Biochemist: One tyrosine stands out on this target's surface, the only one in the binding site, with arginines and an aspartate nearby in the sequence and greasy residues elsewhere in the site. What does a binder need in order to sit there? The target is a DUF2384 domain-containing protein from Microvirga, and the binder is a 64-residue miniprotein.
Target sequence: MSAAPAASIQSHDAAIVAKAVSRAAERLGLPGKVLGATIGLSEPSISRLKKGSYVLAPDSKSFELAILFLRAYRSLDAIVGGDATVAGRWLNSFNTALNARPVDAIQRITGLYQIIEYLDSRRAPL
Starting binder: MTKEEKEELKDLLKKKFPEEKIFDRVYTIAYVLVQESGSFEAFKELAESNPDISADELLKRFAN

Structure prediction before any mutation:
């Protein structure tokens, strides 16, 4: 029914999402192992994704997790006013509402959703 | 991006791509790309100069 347009869109979306994921992860200081666990890719695949040589298929679970990761980044960035140092410290500090460090929680799909909900409910830095 | 630019980005994209699924995806991706490029004005100019551009093509052109 819409196979050809979907295939074309999938190709362009994959490259753009990969670029966005790489930039967000670098800004947050996320190790490749953590990013890989977050979006369901091995460390070698993350390395290739950062170089632009990994095909992140738009119909894959990893693509959906990548979009969710970007949602988390957007929410965190809004709270910290673009301060990557503050964002990094938050990620590495135990959070009682999450009962975990966010950097550990983000590696589980349930934790990634909890982080997004937590961040979306917060409006001001501190 | 400034708080004002973030609001303007959201409003621009919601108006241009009102279907919720398209808007949500475009806004999520554009937010990161514009924030890292530092040029909301370049993104706005591209979007406004191309009134019929698809979401995918807009993001592609801006990312390049």
């Amino acid at each position: 029914m819409s196979a050809a347009p979907a295939a074309s869109i999938q190709s362009h979306d994959a490259a753009i999402v990969a670029k966005a994921v790489s930039r967000a992860a670098e800004r947050l200081g996320l190790p490749g192992k953590v990013l890989g666990a977050t979006i369901g890719l091995s460390e070698p695949s993350i390395s290739r994704l950062k170089k632009g040589s990994y095909v992140l298929a738009p119909d894959s679970k990893s693509f959906e997790l990548a979009i969710l990761f970007l949602r988390a980044y957007r929410s965190l960035d809004a709270i910290v006013g673009g301060d990557a140092t503050v964002a990094g410290r938050w990620l590495n500090s135990f959070n009682t509402a999450l009962n975990a460090r966010p950097v550990d929680a983000i590696q589980r799909i349930t934790g990634l959703y909890q982080i997004i909900e937590y961040l979306d409910s917060r409006r001001a830095p501190l | 991006m400034t708080k004002e630019e973030k609001e303007e980005l959201k409003d621009l994209l919601k108006k241009k791509f009102p279907e919720e699924k398209i808007f949500d995806r475009v806004y999520t991706i554009a937010y990161v790309l514009v924030q890292e490029s530092g040029s909301f004005e370049a993104f706005k100019e591209l979007a406004e100069s191309n009134p019929d551009i698809s979401a995918d093509e807009l993001l592609k052109r801006f990312a390049n």

Structural biologist: That tyrosine is target Y73. In the starting model, V32 on the binder's helix 2 rests against it and A20. Nearby, binder Y31 and K6 engage target D77, D24 pairs with R71, and I29 lies on V17 and I67. Keep in mind that the structures and the binding outcomes here are all computed, and none has been measured.

Biochemist: Start on helix 2, with R25N and V32W together. R25 lies on target F63 and pairs with E64; V32 touches A20 and Y73. What is predicted to happen to binding?

Structural biologist: Binding is predicted to decrease, by a large margin, so the starting design stays the best design so far. The model no longer places either new side chain reliably, so there are no new contacts to read. Asparagine lacks arginine's charge, and tryptophan is far bulkier than valine; either could plausibly hurt, and this round can't separate them.

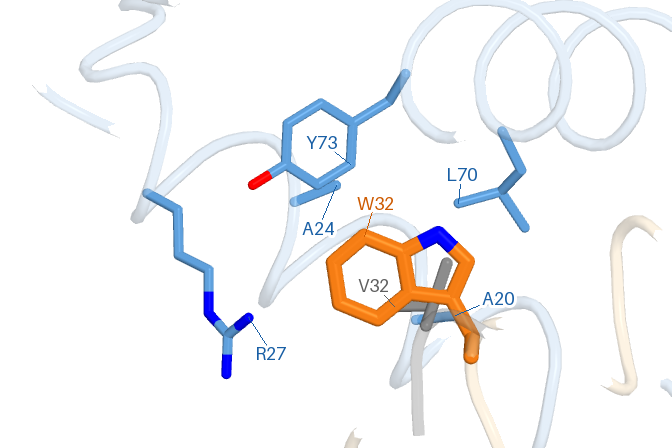
V32W on the binder, old side chain in gray and new one in orange, with target residues A20, A24, R27, L70 and Y73 in blue. Here and below, any dashes link polar atoms that lie close in one sampled model; the text goes by what most predictions agree on, which may be fewer bonds.

Biochemist: True or false: with V32A and Q35E, the binder is predicted to bind less well than the best design so far. Q35 is in the loop after helix 2, hydrogen-bonded to target D77.

Structural biologist: True, it is predicted to bind less well, and the starting design is kept. A32 still touches A20 and Y73, though alanine offers less surface. E35 gains a salt bridge with target R27 but gives up the hydrogen bond to D77 and now sits near that acid. Repulsion between the two negative charges may cost something, but the changes came as a pair.

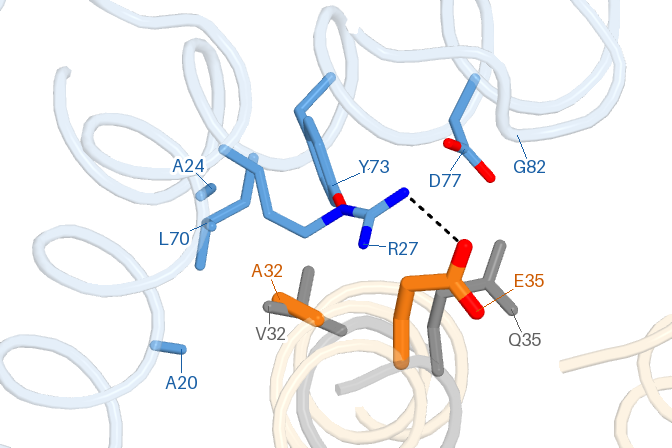
V32A and Q35E, with target residues A20, A24, R27, L70, Y73, D77 and G82.

Biochemist: I'm curious whether Y31L with Q35E leaves the target bound more firmly, by prediction, than the starting design does. Y31, on helix 2, lies against target R74 and D77 and hydrogen-bonds to D77.

Structural biologist: No, less firmly, according to the predictions, so the starting design remains the reference. L31 keeps R74 but loses D77 altogether, and E35 touches R27 without a salt bridge this time. Leucine can't form a side-chain hydrogen bond, which probably matters beside an aspartate. I29 also loses V17 and I67, and how much each change contributes is unclear.

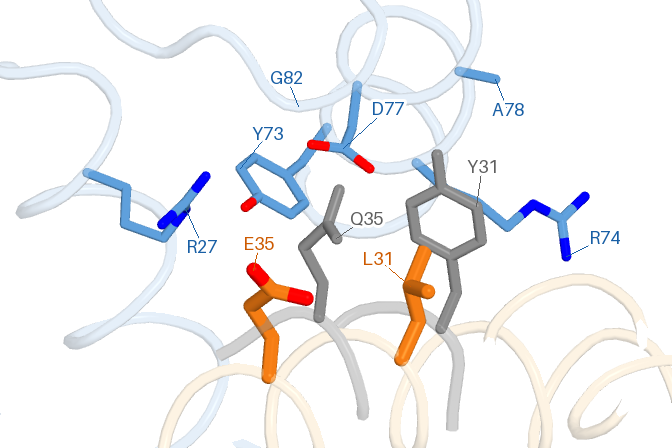
Y31L and Q35E, with target residues R27, Y73, R74, D77, A78 and G82.

Biochemist: Next, I29L and A63T. I29 is on helix 2, against target V17 and I67; A63 is near the binder's end, where its backbone hydrogen-bonds to K19. Is a rise in affinity expected?

Structural biologist: Yes, an increase is expected, and both changes are carried forward. L29 keeps V17 and swaps I67 for H12, while T63 keeps the backbone hydrogen bond to K19. Leucine is as greasy as isoleucine but shaped differently, so it may settle better here. The contacts show no clear net gain, though, and the credit can't be divided.

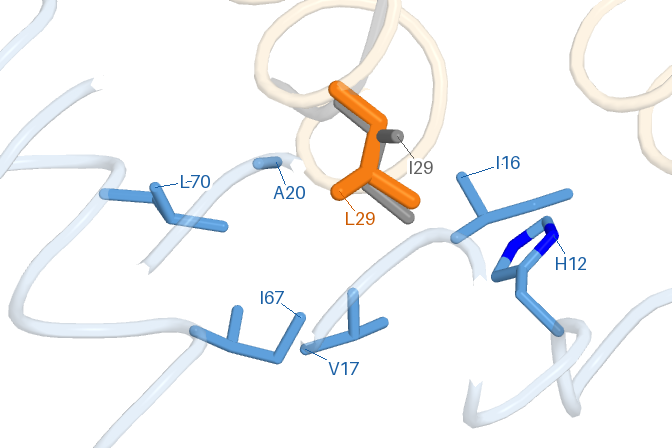
I29L, with target residues H12, I16, V17, A20, I67 and L70.

Biochemist: On that new version, could E20Y and Y31D together boost the predicted binding? E20, at the start of helix 2, has no steady contact with the target; Y31 still works on R74 and D77.

Structural biologist: No, they likely reduce it, so neither is kept. Y20 only grazes L126, the target's last residue. D31 stays against R74 but loses its hydrogen bond to D77 and faces that aspartate with a matching negative charge. Repulsion there is a reasonable suspect, although E20Y came along too.

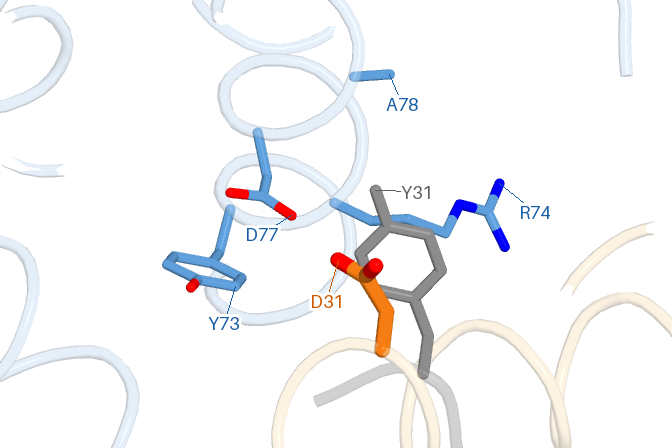
Y31D, with target residues Y73, R74, D77 and A78.

Biochemist: Now a single change, T28S. T28 is on helix 2, touching target L70 and hydrogen-bonding to R74. What does the prediction say happens to binding?

Structural biologist: Binding is predicted to increase, and S28 joins the best design so far. Serine keeps both of threonine's contacts. Around it, L29 now reaches I67 and L70, and Y31 reaches Y73. Serine is smaller by one methyl group, which may let its neighbours settle closer while the hydroxyl is retained.

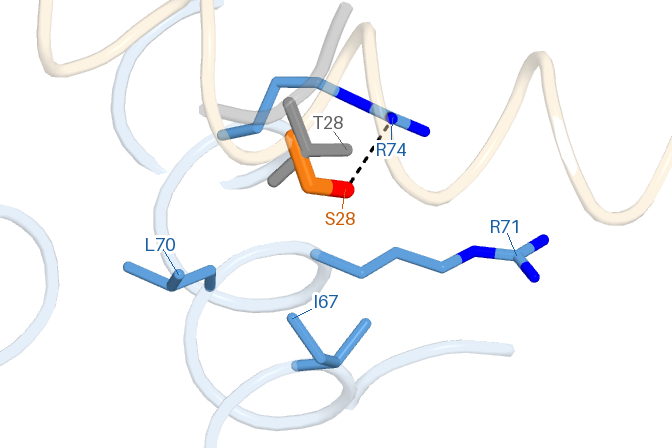
T28S, with target residues I67, L70, R71 and R74.

Biochemist: True or false: with Y31D alone, the binder is predicted to bind as well as the best design so far. Y31 now touches Y73, R74 and D77, and hydrogen-bonds to D77 and to the backbone of A78.

Structural biologist: False; it is predicted to bind much less well, and Y31 stays. The model can't place the mutant interface with confidence. With nothing else altered, the drop belongs to this change. Aspartate removes the aromatic ring and brings a negative charge toward D77, a poor exchange on simple chemical grounds.

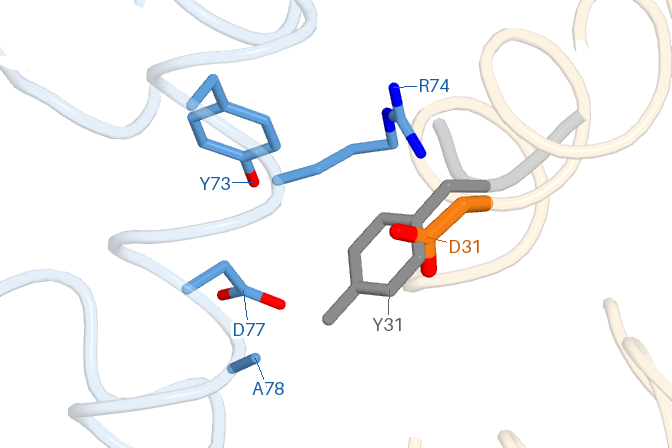
Y31D, with target residues Y73, R74, D77 and A78.

Biochemist: Consider E36D with L46A. E36, in the loop after helix 2, makes a salt bridge with target R23; L46, on helix 3, makes no steady contact. Would the target be held more firmly or less, by prediction?

Structural biologist: More firmly, the predictions say, and both changes are carried forward. Surprisingly, D36 loses its steady contact with the target, and A46 has none either. Nearby, V32 now touches R23 and its backbone hydrogen-bonds to R27, while the backbone of L33 hydrogen-bonds to R23. Those new bonds may make up for the lost salt bridge, but L29 also gives up I67 and L70, and we can't tell which change helps.

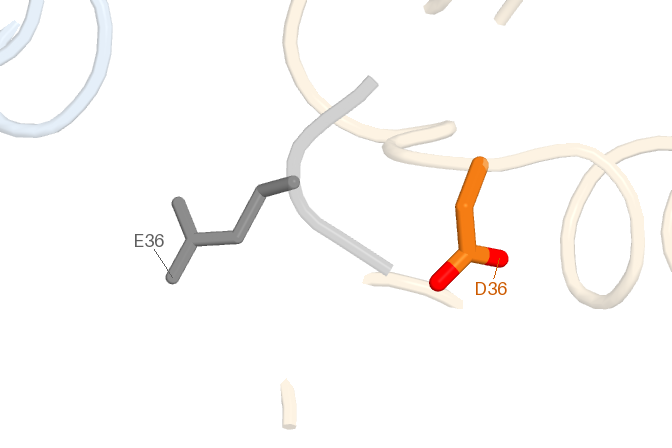
E36D, with the old binder laid onto the new pose; no target residue is close enough to be drawn.

Biochemist: Is K6H plus S28A expected to increase affinity? K6, on helix 1, forms a salt bridge with target D77; S28 touches L70 and hydrogen-bonds to R74.

Structural biologist: No; a decrease is expected, and the best design so far is unchanged. H6 has no steady contact, and A28 keeps L70 but not the hydrogen bond. D24 also drops its salt bridges to R71 and R74. Histidine is mostly neutral at ordinary pH, and alanine has no hydroxyl, so both swaps probably weaken the polar side of the interface.

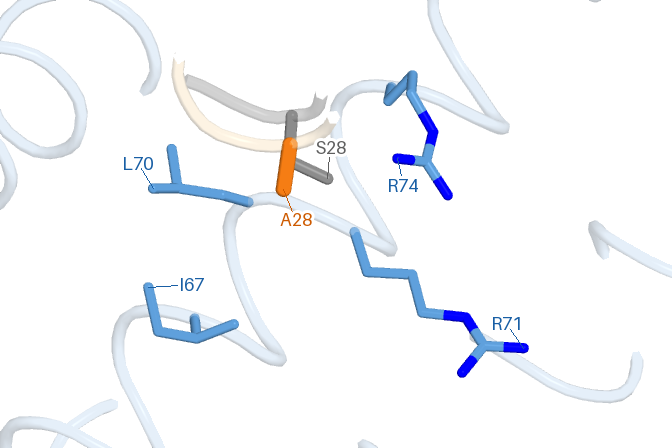
S28A, with target residues I67, L70, R71 and R74.

Biochemist: Could V32M, on its own, strengthen predicted binding? V32 touches target A20, R23, A24 and Y73, and its backbone hydrogen-bonds to R27.

Structural biologist: No, it likely reduces binding, and by a lot, so V32 stays. Oddly, M32 keeps every one of those contacts; only Q35 loses its touch on R23. The contacts therefore don't explain the size of the fall. Methionine is longer than valine, and a tight fit could be disturbed without any contact vanishing, but that is a guess.

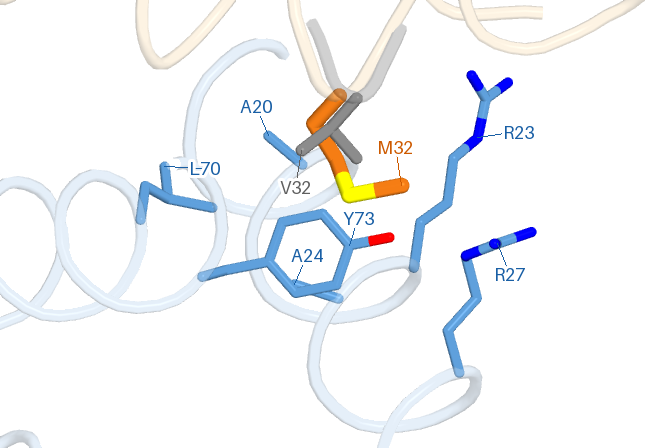
V32M, with target residues A20, R23, A24, R27, L70 and Y73.

Biochemist: If R25K and L33I go in together, what is predicted for binding? R25 now lies on target I67. L33, on helix 2, covers K19 and A20, and its backbone hydrogen-bonds to R23.

Structural biologist: Binding is predicted to decrease, so both original residues remain. K25 keeps I67, but I33 merely brushes I16, losing K19, A20 and the backbone bond. V32 loses R23 and R27 as well, while Q35 picks up R27, Y73 and D77. Isoleucine is as greasy as leucine, so shape may matter at 33, though the pairing leaves that open.

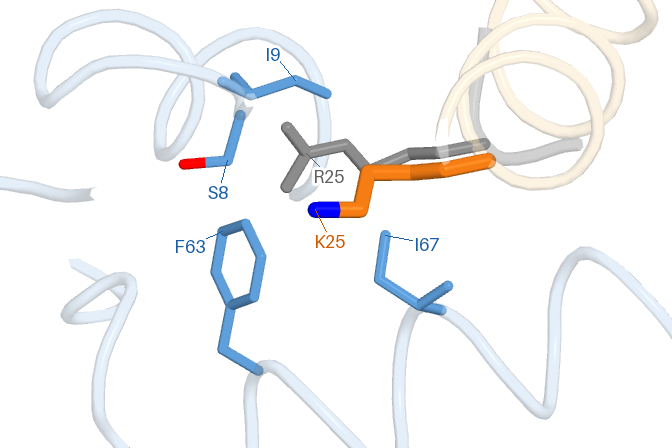
R25K, with target residues S8, I9, F63 and I67.

Biochemist: True or false: with K10Y and L59I, the binder is predicted to do worse than the best design so far. K10, on helix 1, has no steady contact; L59, on helix 4, rests on target I16.

Structural biologist: True, it is predicted to bind far less well, and neither change is kept. Yet Y10 gains L126, and I59 still rests on I16. Nothing in these contacts accounts for so large a drop, and the two changes can't be told apart.

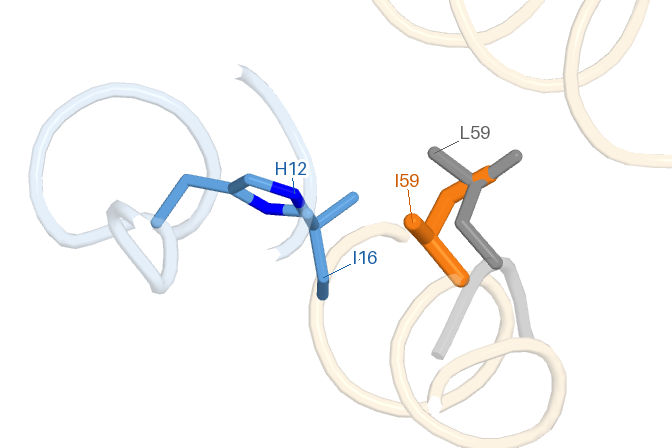
L59I, with target residues H12 and I16.

Biochemist: What about Y27E, again with L59I? Y27 is on helix 2, against target R74. Does the prediction have the target bound more firmly?

Structural biologist: No, much less firmly, and the best design so far stands. The model can't settle on a reliable position for either residue. A glutamate near an arginine sounds attractive, but it gives up tyrosine's broad aromatic ring, which may be what R74 favors here. L59I could share the blame.

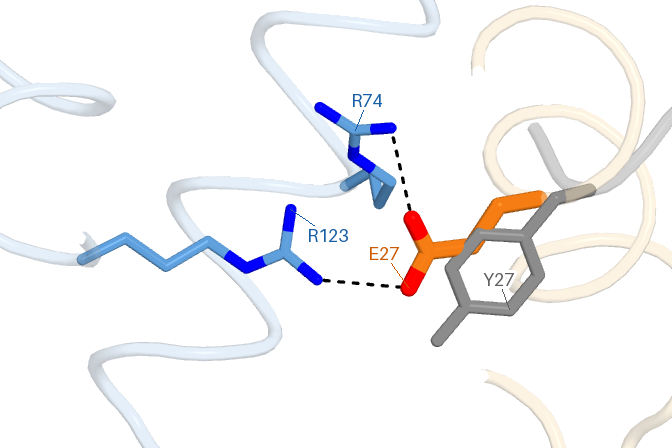
Y27E, with target residues R74 and R123.

Biochemist: Take D24A by itself. D24, on helix 2, forms salt bridges with target R71 and R74, and its backbone hydrogen-bonds to R74. Is affinity expected to rise?

Structural biologist: No; a decrease is expected, and D24 is retained. A24 only skims R74. Alanine has no charge to offer two arginines, the likeliest reason for the loss, and no second change clouds the result.

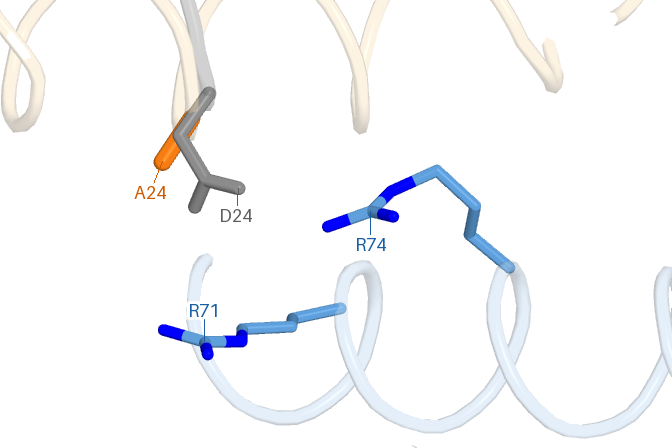
D24A, with target residues R71 and R74.

Biochemist: Could L33W and K60Y boost predicted binding? L33 covers K19 and A20; K60, on helix 4, touches and hydrogen-bonds to target H12.

Structural biologist: No, they likely reduce it severely, and the best design so far is untouched. W33 keeps K19 but loses A20 and the backbone bond to R23; Y60 still touches H12 without the hydrogen bond. New polar contacts from Q35 to D77 and D36 to R23 don't rescue it. Tryptophan may be too large for the space beside A20, but the pair isn't separated.

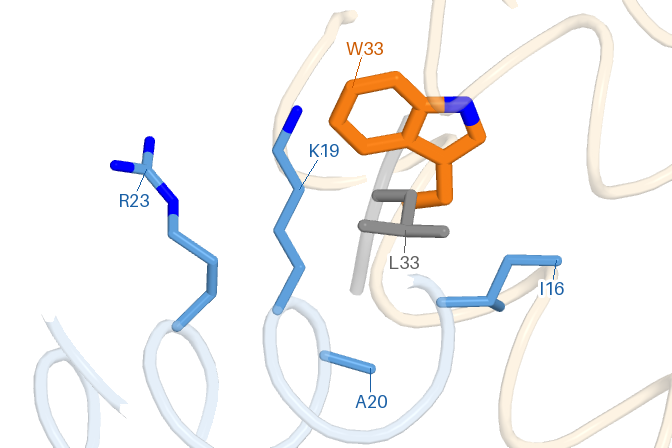
L33W, with target residues I16, K19, A20 and R23.

Biochemist: Now Y31V with L33A, both on helix 2 and both making smaller side chains. What happens to predicted binding?

Structural biologist: Binding is predicted to decrease sharply, so Y31 and L33 stay. V31 keeps R74 but loses Y73 and D77, including the hydrogen bond. A33 barely meets R23, and K19 and A20 are left uncovered. Lost greasy surface and a lost hydroxyl fit the result, in unknown proportions.

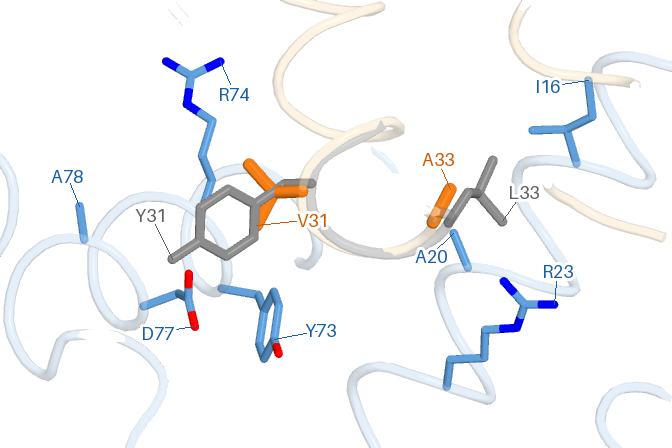
Y31V and L33A, with target residues I16, A20, R23, Y73, R74, D77 and A78.

Biochemist: True or false: with Q35T and F62D, the binder is predicted to hold on just as well. Q35 touches target R23, and F62, on helix 4, grazes it.

Structural biologist: False; it is predicted to bind less well, and neither change is adopted. T35 still touches R23, D62 has no steady contact, and T63 loses I16. Those are small differences, so the contacts explain the decline only in part.

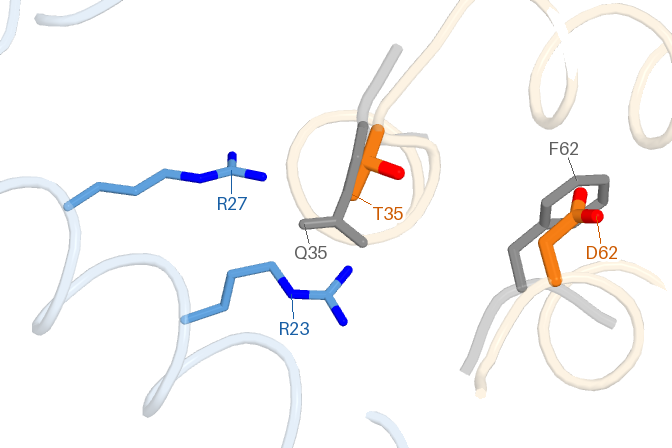
Q35T and F62D, with target residues R23 and R27.

Biochemist: And K6L with F62Y: does the prediction have the target held more firmly? K6 still has its salt bridge with D77.

Structural biologist: No, less firmly, so both are left out. L6 has no steady contact, since leucine can't pair with an acid. Y62 shifts its faint touch from R23 to K19. Y31 gains a hydrogen bond to the backbone of A78, but the backbone bonds from V32 and L33 disappear. Losing the charge at 6 is a plausible cause, not an isolated one.

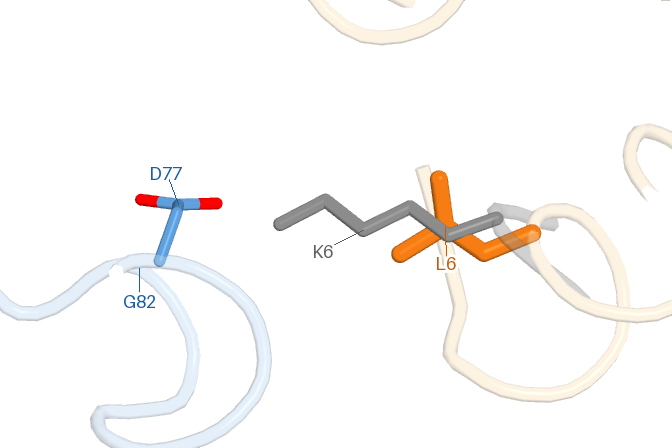
K6L, with target residues D77 and G82.

Biochemist: So where does that leave the best design overall?

Structural biologist: It is the version from the E36D and L46A round, carrying T28S, I29L, E36D, L46A and A63T. It is predicted to bind far better than the starting design, with a confidently modelled interface.
Final binder: MTKEEKEELKDLLKKKFPEEKIFDRVYSLAYVLVQDSGSFEAFKEAAESNPDISADELLKRFTN

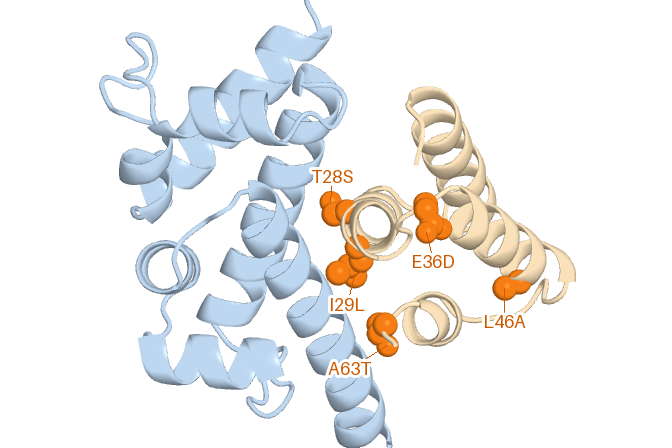
The whole final complex, target in pale blue and binder in pale orange, with side chains that differ from the start as orange spheres.

Biochemist: What does this target want from a binder, then?

Structural biologist: The predictions favor a helix 2 that carries most of the interface. Position 31 wants tyrosine, to meet Y73, R74 and D77; aspartate fails there even alone, and leucine and valine fare poorly in combinations. Position 32 wants valine: methionine alone is much worse, and alanine and tryptophan sit in losing pairs. Position 24 wants a negative charge for R71 and R74. Position 28 favors a small hydroxyl, with serine ahead of threonine.

Biochemist: And the less certain positions?

Structural biologist: Leucine looks best at 33, over K19 and A20, since isoleucine, tryptophan and alanine all appear in weaker designs, though never alone. Leucine at 29 arrived with A63T, so its benefit is shared. Keeping a positive charge at 6, toward D77, and an aromatic ring at 27, on R74, also looks wise, as does leaving L59 on I16, with the same caution about paired changes. Above all, avoid bringing negative charge up to D77, and don't judge a change by its contacts alone: V32M keeps its own and is still predicted to fall far behind.